Nanobody designs against small ribosomal subunit protein bS20 from Clostridia

Target sequence: MPNIKSAKKRVRQTEKRTLHNNRLKTQMRYTVKKFNEALNSSDSENIKECFSNAVKVIDKAVSKGIIHKNTAARKKSSLHRKLTEANTSAS

Starting nanobody, numbered sequentially along the chain: EVQLVESGGGLVQAGGSLRLFCAASGFTLSDNIIAWLRQAPGKRREWVALISWNGETFYADSVKDRFTISRDNAKNTVSLQMNSLKPEDTAIYFCARIDFSPYSLWGQGTQVTVSS

Modelled complex:
Amino acid sequence: MPNIKSAKKRVRQTEKRTLHNNRLKTQMRYTVKKFNEALNSSDSENIKECFSNAVKVIDKAVSKGIIHKNTAARKKSSLHRKLTEANTSAS
Amino acid sequence: EVQLVESGGGLVQAGGSLRLFCAASGFTLSDNIIAWLRQAPGKRREWVALISWNGETFYADSVKDRFTISRDNAKNTVSLQMNSLKPEDTAIYFCARIDFSPYSLWGQGTQVTVSS
Repeated sequence: MPNIKSAKKRVRQTEKRTLHNNRLKTQMRYTVKKFNEALNSSDSENIKECFSNAVKVIDKAVSKGIIHKNTAARKKSSLHRKLTEANTSAS
Repeated sequence: EVQLVESGGGLVQAGGSLRLFCAASGFTLSDNIIAWLRQAPGKRREWVALISWNGETFYADSVKDRFTISRDNAKNTVSLQMNSLKPEDTAIYFCARIDFSPYSLWGQGTQVTVSS
């Protein structure tokens, strides 16, 4: 049977990791939301800042083990696609 | 003057390969986001592939594993290697610099025709 102390330590570490992961996931959603909002403006510098920040936070999530690099690639692909579509105007 | 010029288009049989080139003058491609888009007759322009300033590449699902985008910083060009071509790949292919203003800089396009 596992040692009670070891089981309690693993539970506390799991809870701490889950809370940290949830904060980074929320930050990713926020930066993506800010980028989408920025695309509705004509403020090029703000759009660039929001885009760069979203990419940076997604890459950080990969380095922290929150998301797999393939998931990050799909998220970044979506950001680049949205930027491209906004720049092509109505067809 | 700032320009993008596409080349390398042509007629190719299904299953064949073709390599497109995009040459820039007046600016440096490696500082920019460069995309390939295509437009078939009667259809909207669609995104195909993109290379970001840090060298990361992204592909539309319809061309993933068949097309490869790459950049040659010494020649200031971006290329699109297209393998296993299908008739549905027939389109005018455009190279574009995607910036953060309302407009991208576009080339004039190069025709790719894939015969069955």

Every structure and outcome below reflects a computer prediction of the interface rather than a laboratory measurement.

Taken together, I98W/P102Y appeared to strongly disfavor predicted binding. In the starting design, the first baseline, CDR3 residue Ile98 lay against the target's Leu83, Thr84 and Asn87, while Pro102 only grazed Asn87. The mutant could not be placed reliably. Tryptophan may have been too bulky, but either replacement could have been responsible.

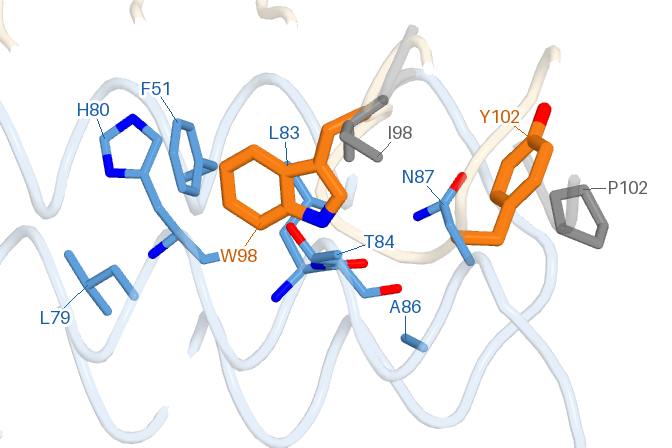
I98W/P102Y overlaid on the earlier pose near target Leu83, Thr84 and Asn87, with old side chains gray, new ones orange and target residues blue. Here and below, any dashes link polar atoms that lie close in one sampled model; a bond that most other predictions lack is treated as absent in the text.

With E56Y/S104D on the binder, predicted binding fell far below the baseline. Glu56 in CDR2 had formed a salt bridge with the target's Lys76, despite lying near the like-charged Asp59, and Ser104 in CDR3 had rested against target Asn87. No dependable pose emerged. Losing one charge and introducing another were both plausible causes.

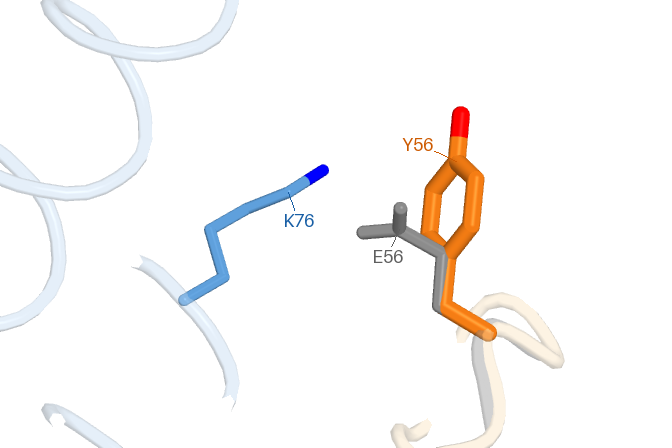
E56Y overlaid on the earlier pose beside target Lys76.

The N54R/S104A mutant was predicted to bind more tightly than the baseline. Asn54 in CDR2 had made no consistent contact, whereas arginine formed a salt bridge with the target's Asp59, at the price of approaching Lys76. Ala104 stayed against target Asn87 and added a hydrogen bond between their backbones. Elsewhere, binder Ser101 gained a backbone hydrogen bond to Asn87 and binder Tyr103 met target Ala90, while binder Ser52 lost its hydrogen bond to target His80. Either replacement could have helped, and both entered the baseline.

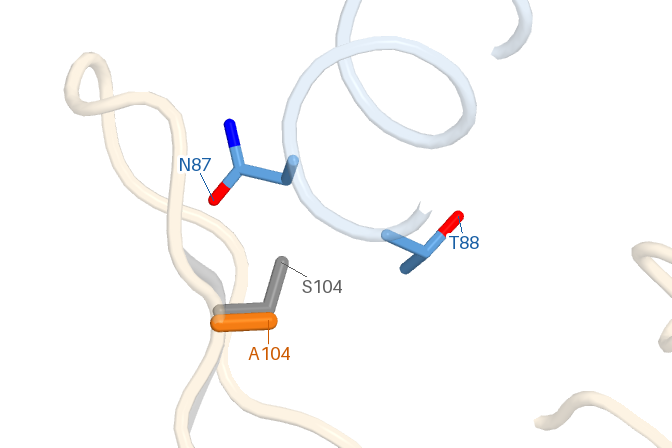
S104A beside target Asn87 and Thr88.

Taken on its own, P102F appeared to favor predicted binding. Proline had only skimmed the target, but phenylalanine settled against its Leu39, Ile47, Ala86 and Asn87. Covering this largely nonpolar patch probably outweighed the loss of backbone hydrogen bonds from binder Phe100 to target Ser44 and from binder Ser101 to Asn87, along with the Tyr103 contact. This mutant became the baseline.

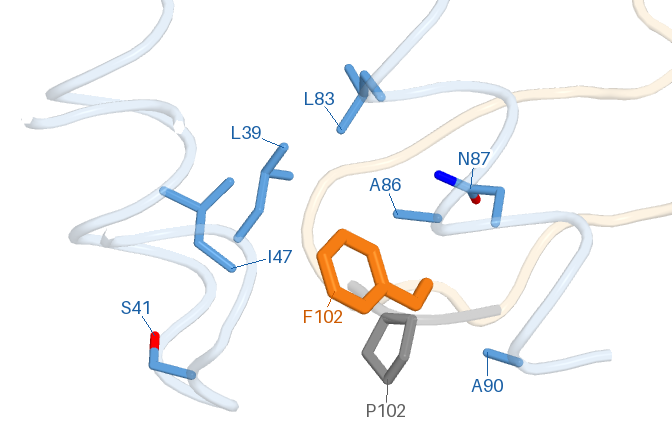
P102F among target Leu39, Ile47, Ala86 and Asn87.

With F102L/Y103R in CDR3, predicted binding rose above the baseline. Leucine kept the contacts with the target's Ile47 and Ala86 but gave up those with Leu39 and Asn87. Arg103, like the tyrosine before it, only brushed target Asn87. The contacts did not explain the gain, and both replacements were carried into the baseline.

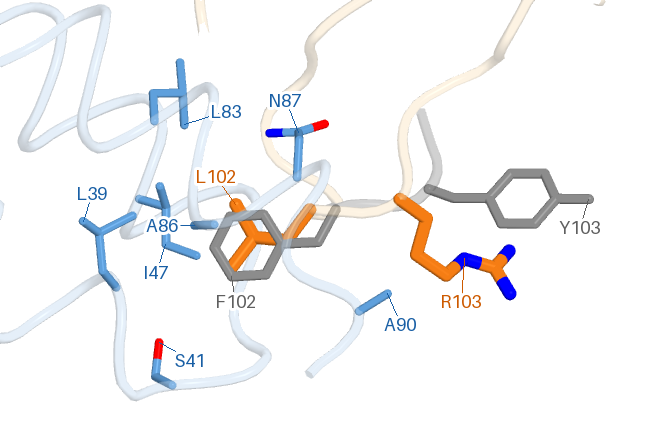
F102L/Y103R near target Ile47, Ala86 and Asn87.

The L29I/R54N mutant was expected to bind far less tightly than the baseline. Leu29 in CDR1 had no regular contact with the target, while reverting Arg54 removed the charge that paired with target Asp59. The pose became uncertain. This was consistent with a useful salt bridge, although isoleucine might also have disturbed CDR1.

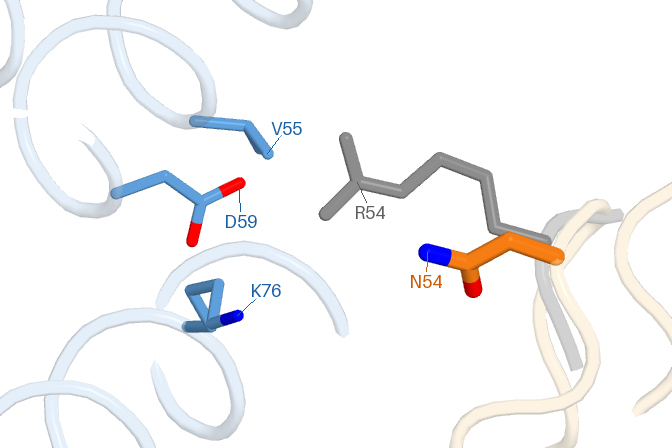
R54N overlaid on the earlier pose near target Val55, Asp59 and Lys76.

By itself, S52D appeared neutral for predicted binding. Serine and aspartate at this CDR2 position both made only glancing contact with the target's His80, so the added charge seemed to have little to act on. The baseline kept serine.

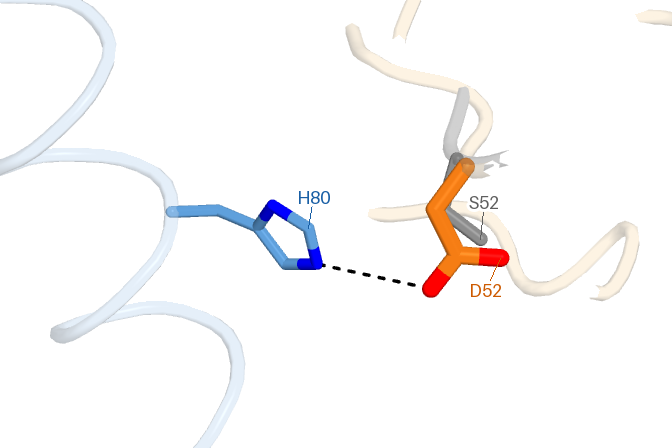
S52D beside target His80.

With F58Y/L102S on the binder, predicted binding dropped far below the baseline. Tyr58 in CDR2 lay against the target's Lys76, Ser77 and His80, just as phenylalanine had. Ser102, however, lost leucine's hold on target Ile47 and Ala86, and binder Ala104 lost its backbone hydrogen bond to Asn87. The contacts pointed toward the small, polar serine, without clearing the tyrosine.

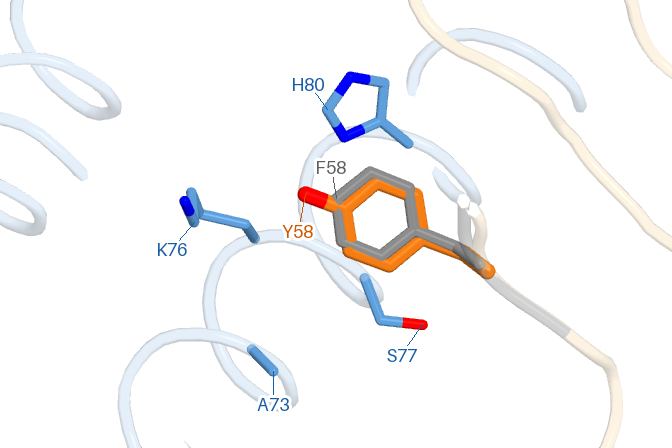
F58Y beside target Ala73, Lys76, Ser77 and His80.

The S52D/L102F mutant was predicted to bind about as tightly as the baseline. Asp52 now hydrogen-bonded to the target's His80, and Phe102 reached target Leu39 and Leu83 as well as Ile47 and Ala86. Binder Ile33 and Ser101 gained contacts with target Phe51 and Ser44, respectively, while framework Trp106 left target Thr88. Since S52D alone had been neutral, phenylalanine and leucine seemed comparable at position 102, hinting that Arg103 had supplied the earlier gain. Neither replacement was retained.

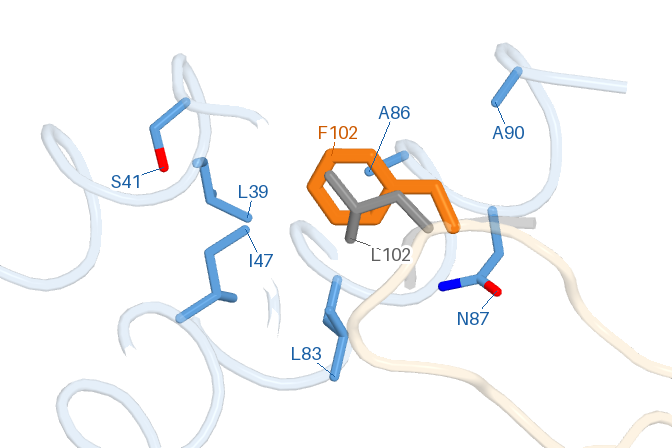
L102F among target Leu39, Ile47, Leu83 and Ala86.

In combination, I98N/L102T appeared to strongly disfavor predicted binding. Asn98 kept contact with the target's Leu83 and hydrogen-bonded to Asn87, but no longer covered Thr84. Thr102 left target Ile47 and Ala86 and merely skirted Ser41, Asn87 and Ala90. A backbone hydrogen bond to Asn87 was lost at binder Asp99 and gained at Ser101. The new polar contacts probably could not repay the loss of nonpolar surface.

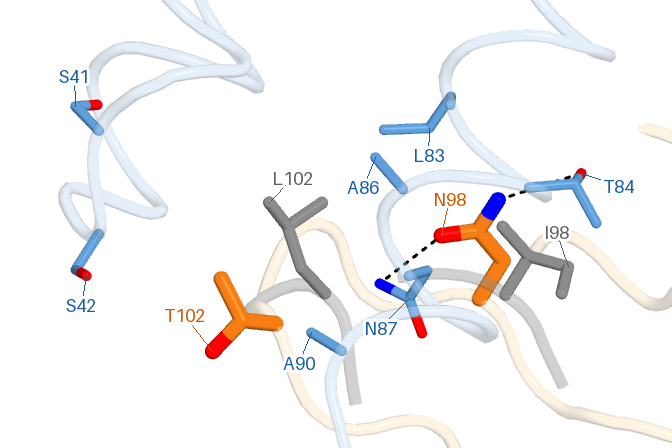
I98N/L102T near target Ser41, Leu83, Thr84, Asn87 and Ala90.

With W53Y in CDR2, predicted binding stayed roughly level with the baseline. Tryptophan had leaned on the target's Phe51, whereas the smaller tyrosine only grazed Phe51 and target Ser52. The binder's own Ser52 moved into firmer contact with target His80, perhaps compensating. The baseline kept tryptophan.

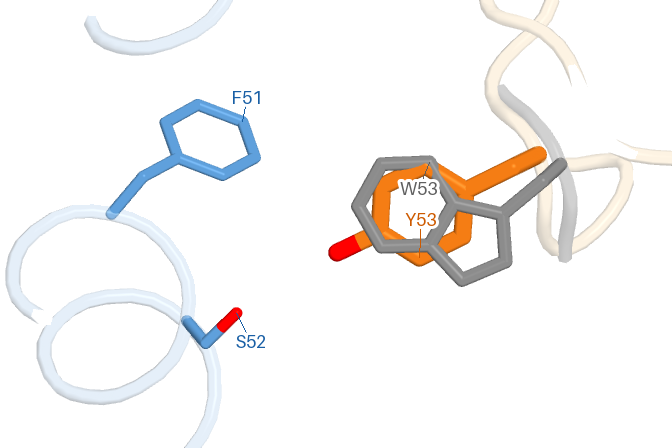
W53Y beside target Phe51 and Ser52.

The R103L mutant was predicted to bind much less tightly than the baseline. Arginine had scarcely reached the target's Asn87, and leucine made no lasting contact. The pose shifted, and binder Glu56 no longer lay near target Asp59. Direct contacts did not account for so large a loss; arginine may have supported the shape of CDR3.

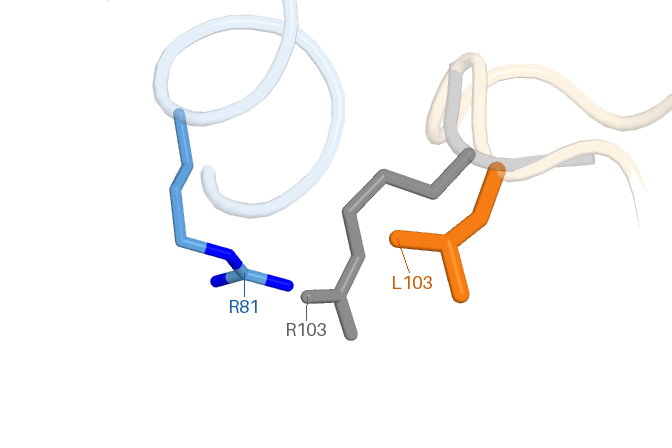
R103L with the old binder laid onto the new pose, and target Arg81 drawn.

Taken on its own, A104S appeared to disfavor predicted binding. Serine preserved alanine's contact and backbone hydrogen bond with the target's Asn87, and even added a hydrogen bond to that residue's backbone. The like-charge approach of binder Glu56 to target Asp59 also disappeared. These changes did not explain the decline, though shielding a hydroxyl from water may have cost more than its bond returned. Alanine stayed, and this reversion suggested that it had contributed to the N54R/S104A gain.

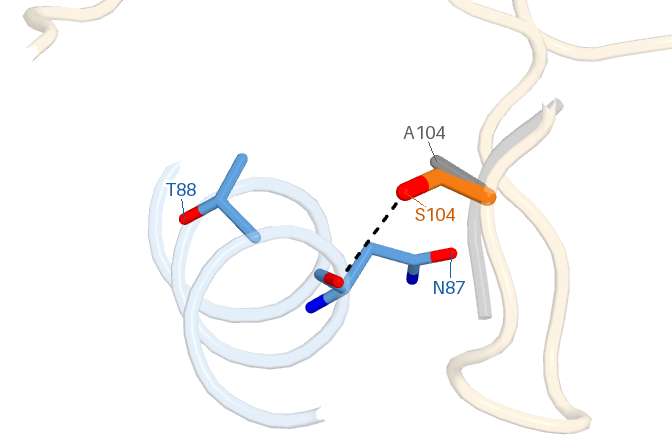
A104S beside target Asn87 and Thr88.

With L102H on the binder, predicted binding fell below the baseline. Histidine touched the target's Leu39 and hydrogen-bonded to the backbones of Leu39 and Ser41, but abandoned Ile47 and Ala86. Binder Ala104 also lost its backbone hydrogen bond to target Asn87. Polar bonds at the rim seemed a poor exchange for covering the nonpolar patch.

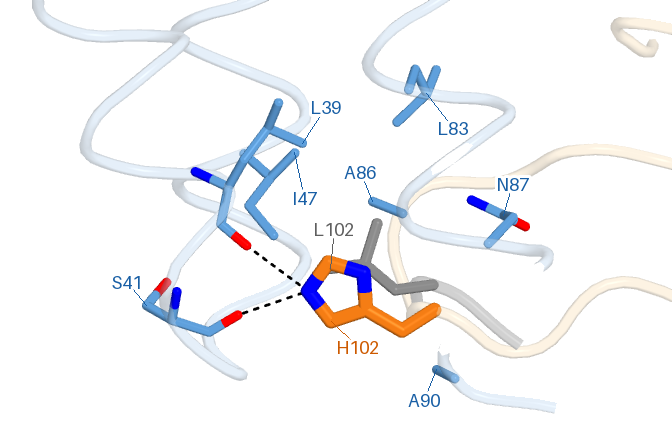
L102H among target Leu39, Ser41, Ile47 and Ala86.

The I33L/F100L mutant was expected to bind far more weakly than the baseline. Ile33 in CDR1 had rested on the target's His80, which leucine hardly reached. In CDR3, Leu100 retained target Lys48, Phe51 and Leu83 but lost the ring's contacts with Ser44 and Ile47. Binder Arg54 no longer approached target Lys76. Both replacements loosened the fit, so shape probably mattered as well as hydrophobicity, though their shares could not be separated.

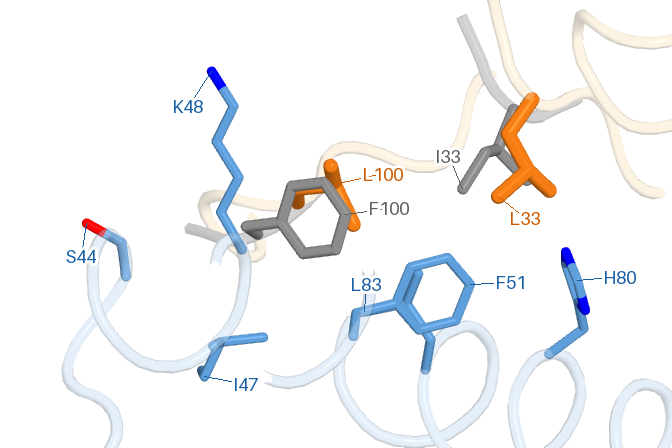
I33L/F100L near target Ser44, Ile47, Lys48, Phe51, His80 and Leu83.

Taken together, F58Y/R103N appeared to strongly disfavor predicted binding. The mutant added a hydroxyl to the ring lying along the target's Lys76, Ser77 and His80, and removed the arginine at the edge of the interface. It gave no trustworthy pose. Losing Arg103 might have sufficed, given R103L, but Tyr58 had now appeared in two weakened mutants.

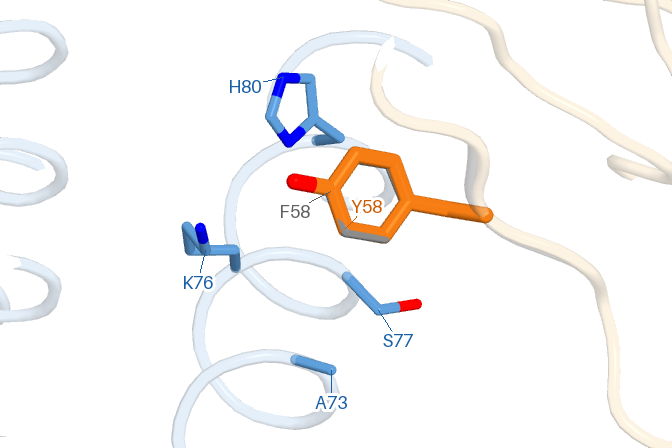
F58Y overlaid on the earlier pose beside target Ala73, Lys76, Ser77 and His80.

With E56M/L102Y on the binder, predicted binding sank well below the baseline, a large loss. Met56 still touched the target's Lys76 and removed the like-charge pairing with Asp59, but could not form glutamate's salt bridge. Tyr102 kept target Ile47 and Ala86 and added Leu39, including a hydrogen bond to its backbone. Binder Ile33 gained target Phe51, and binder Arg54 no longer neighbored Lys76. The missing salt bridge was a reasonable suspect, although Tyr102 had also been present in the weakened I98W/P102Y mutant.

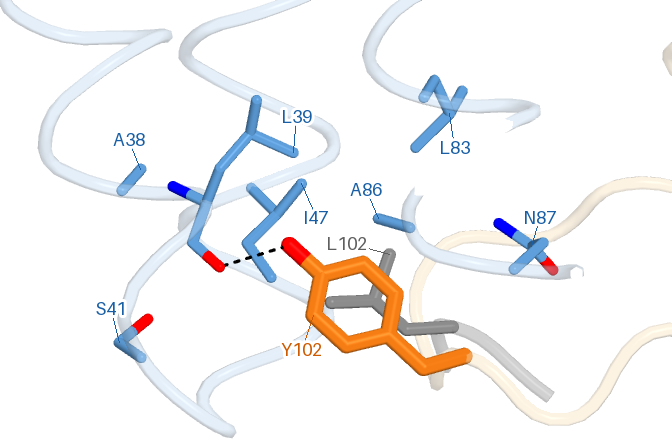
L102Y among target Leu39, Ile47 and Ala86.

The A104I mutant was predicted to bind far less tightly than the baseline. Alanine had sat close enough to the target's Asn87 to form a backbone hydrogen bond, and with isoleucine the binder could not be positioned with confidence. A larger, branched side chain probably prevented that close approach.

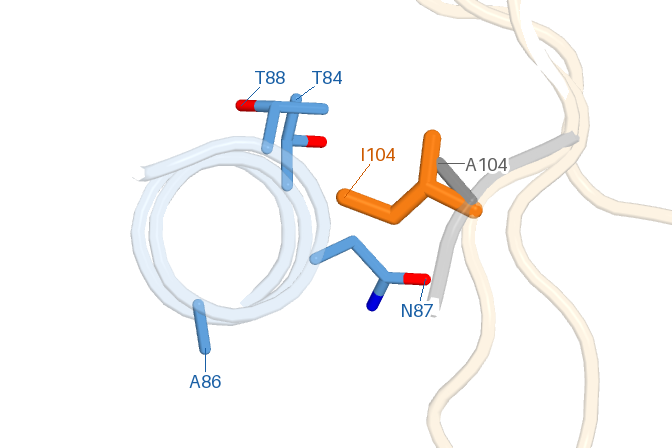
A104I overlaid on the earlier pose near target Thr84, Ala86, Asn87 and Thr88.

As a pair, S101G/R103A appeared to strongly disfavor predicted binding. Ser101 and Arg103 had made only faint contact with the target's Ser44 and Asn87, respectively, yet the mutant had no reliable pose. Glycine may have made CDR3 too flexible, and the result also matched the other losses of Arg103. The baseline was unchanged.

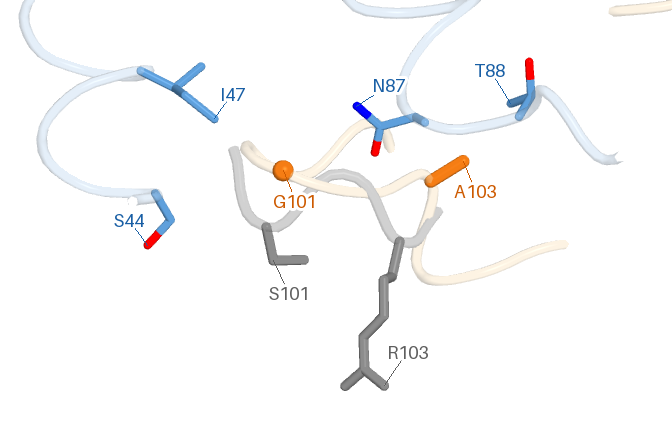
S101G/R103A overlaid on the earlier pose near target Ser44, Ile47, Asn87 and Thr88.

The best design overall was the baseline established by F102L/Y103R, which differed from the start by N54R/P102L/Y103R/S104A. It was predicted to bind far better than the starting nanobody, with a confidently modelled interface.

Final sequence: EVQLVESGGGLVQAGGSLRLFCAASGFTLSDNIIAWLRQAPGKRREWVALISWRGETFYADSVKDRFTISRDNAKNTVSLQMNSLKPEDTAIYFCARIDFSLRALWGQGTQVTVSS

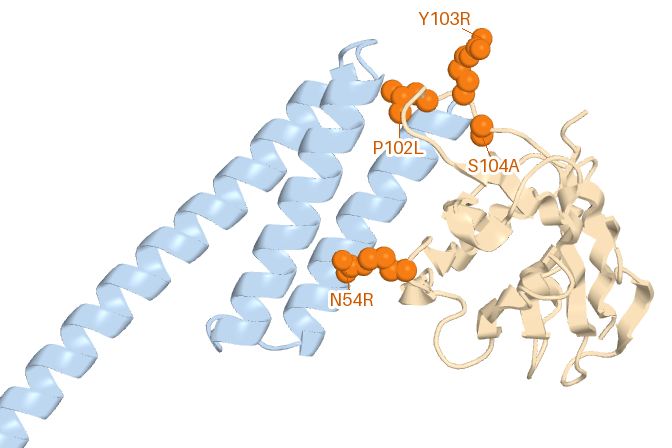
The whole final complex, with the target pale blue, the binder pale orange and the side chains that differ from the start as orange spheres.

Against this target, the predictions favored a hydrophobic CDR3 fitted closely to a helical surface. Binder Ile98 covered target Leu83, Thr84 and Asn87, and the ring of Phe100 spanned Ser44, Ile47, Lys48, Phe51 and Leu83. Position 102 did best with leucine or phenylalanine against target Ile47 and Ala86. Position 104 favored a small, nonpolar alanine, whose backbone joined that of Asp99 in hydrogen bonding to target Asn87. Arginine was preferred at 103, for reasons the contacts did not reveal.

In CDR2, the predictions favored complementary charges, with Arg54 facing target Asp59 and Glu56 facing target Lys76, though neither was tested alone. Binder Ile33, Leu50 and Phe58 surrounded target His80, while the untested framework residues Leu37, Trp47 and Trp106 together covered target Arg81, Thr84 and Thr88. Aspartate at binder position 52 and tyrosine at 53 were tolerated without benefit.

The clearest changes to avoid, on the evidence of single replacements, were histidine at 102, leucine at 103, and serine or isoleucine at 104. Paired replacements also cast doubt on serine, threonine or tyrosine at 102, on tyrosine at 58, and on altering Ile33, Ile98 or Phe100. Extra hydrogen bonds did not by themselves improve predicted binding, and mutants that gained them while uncovering the target's nonpolar patch fared worse.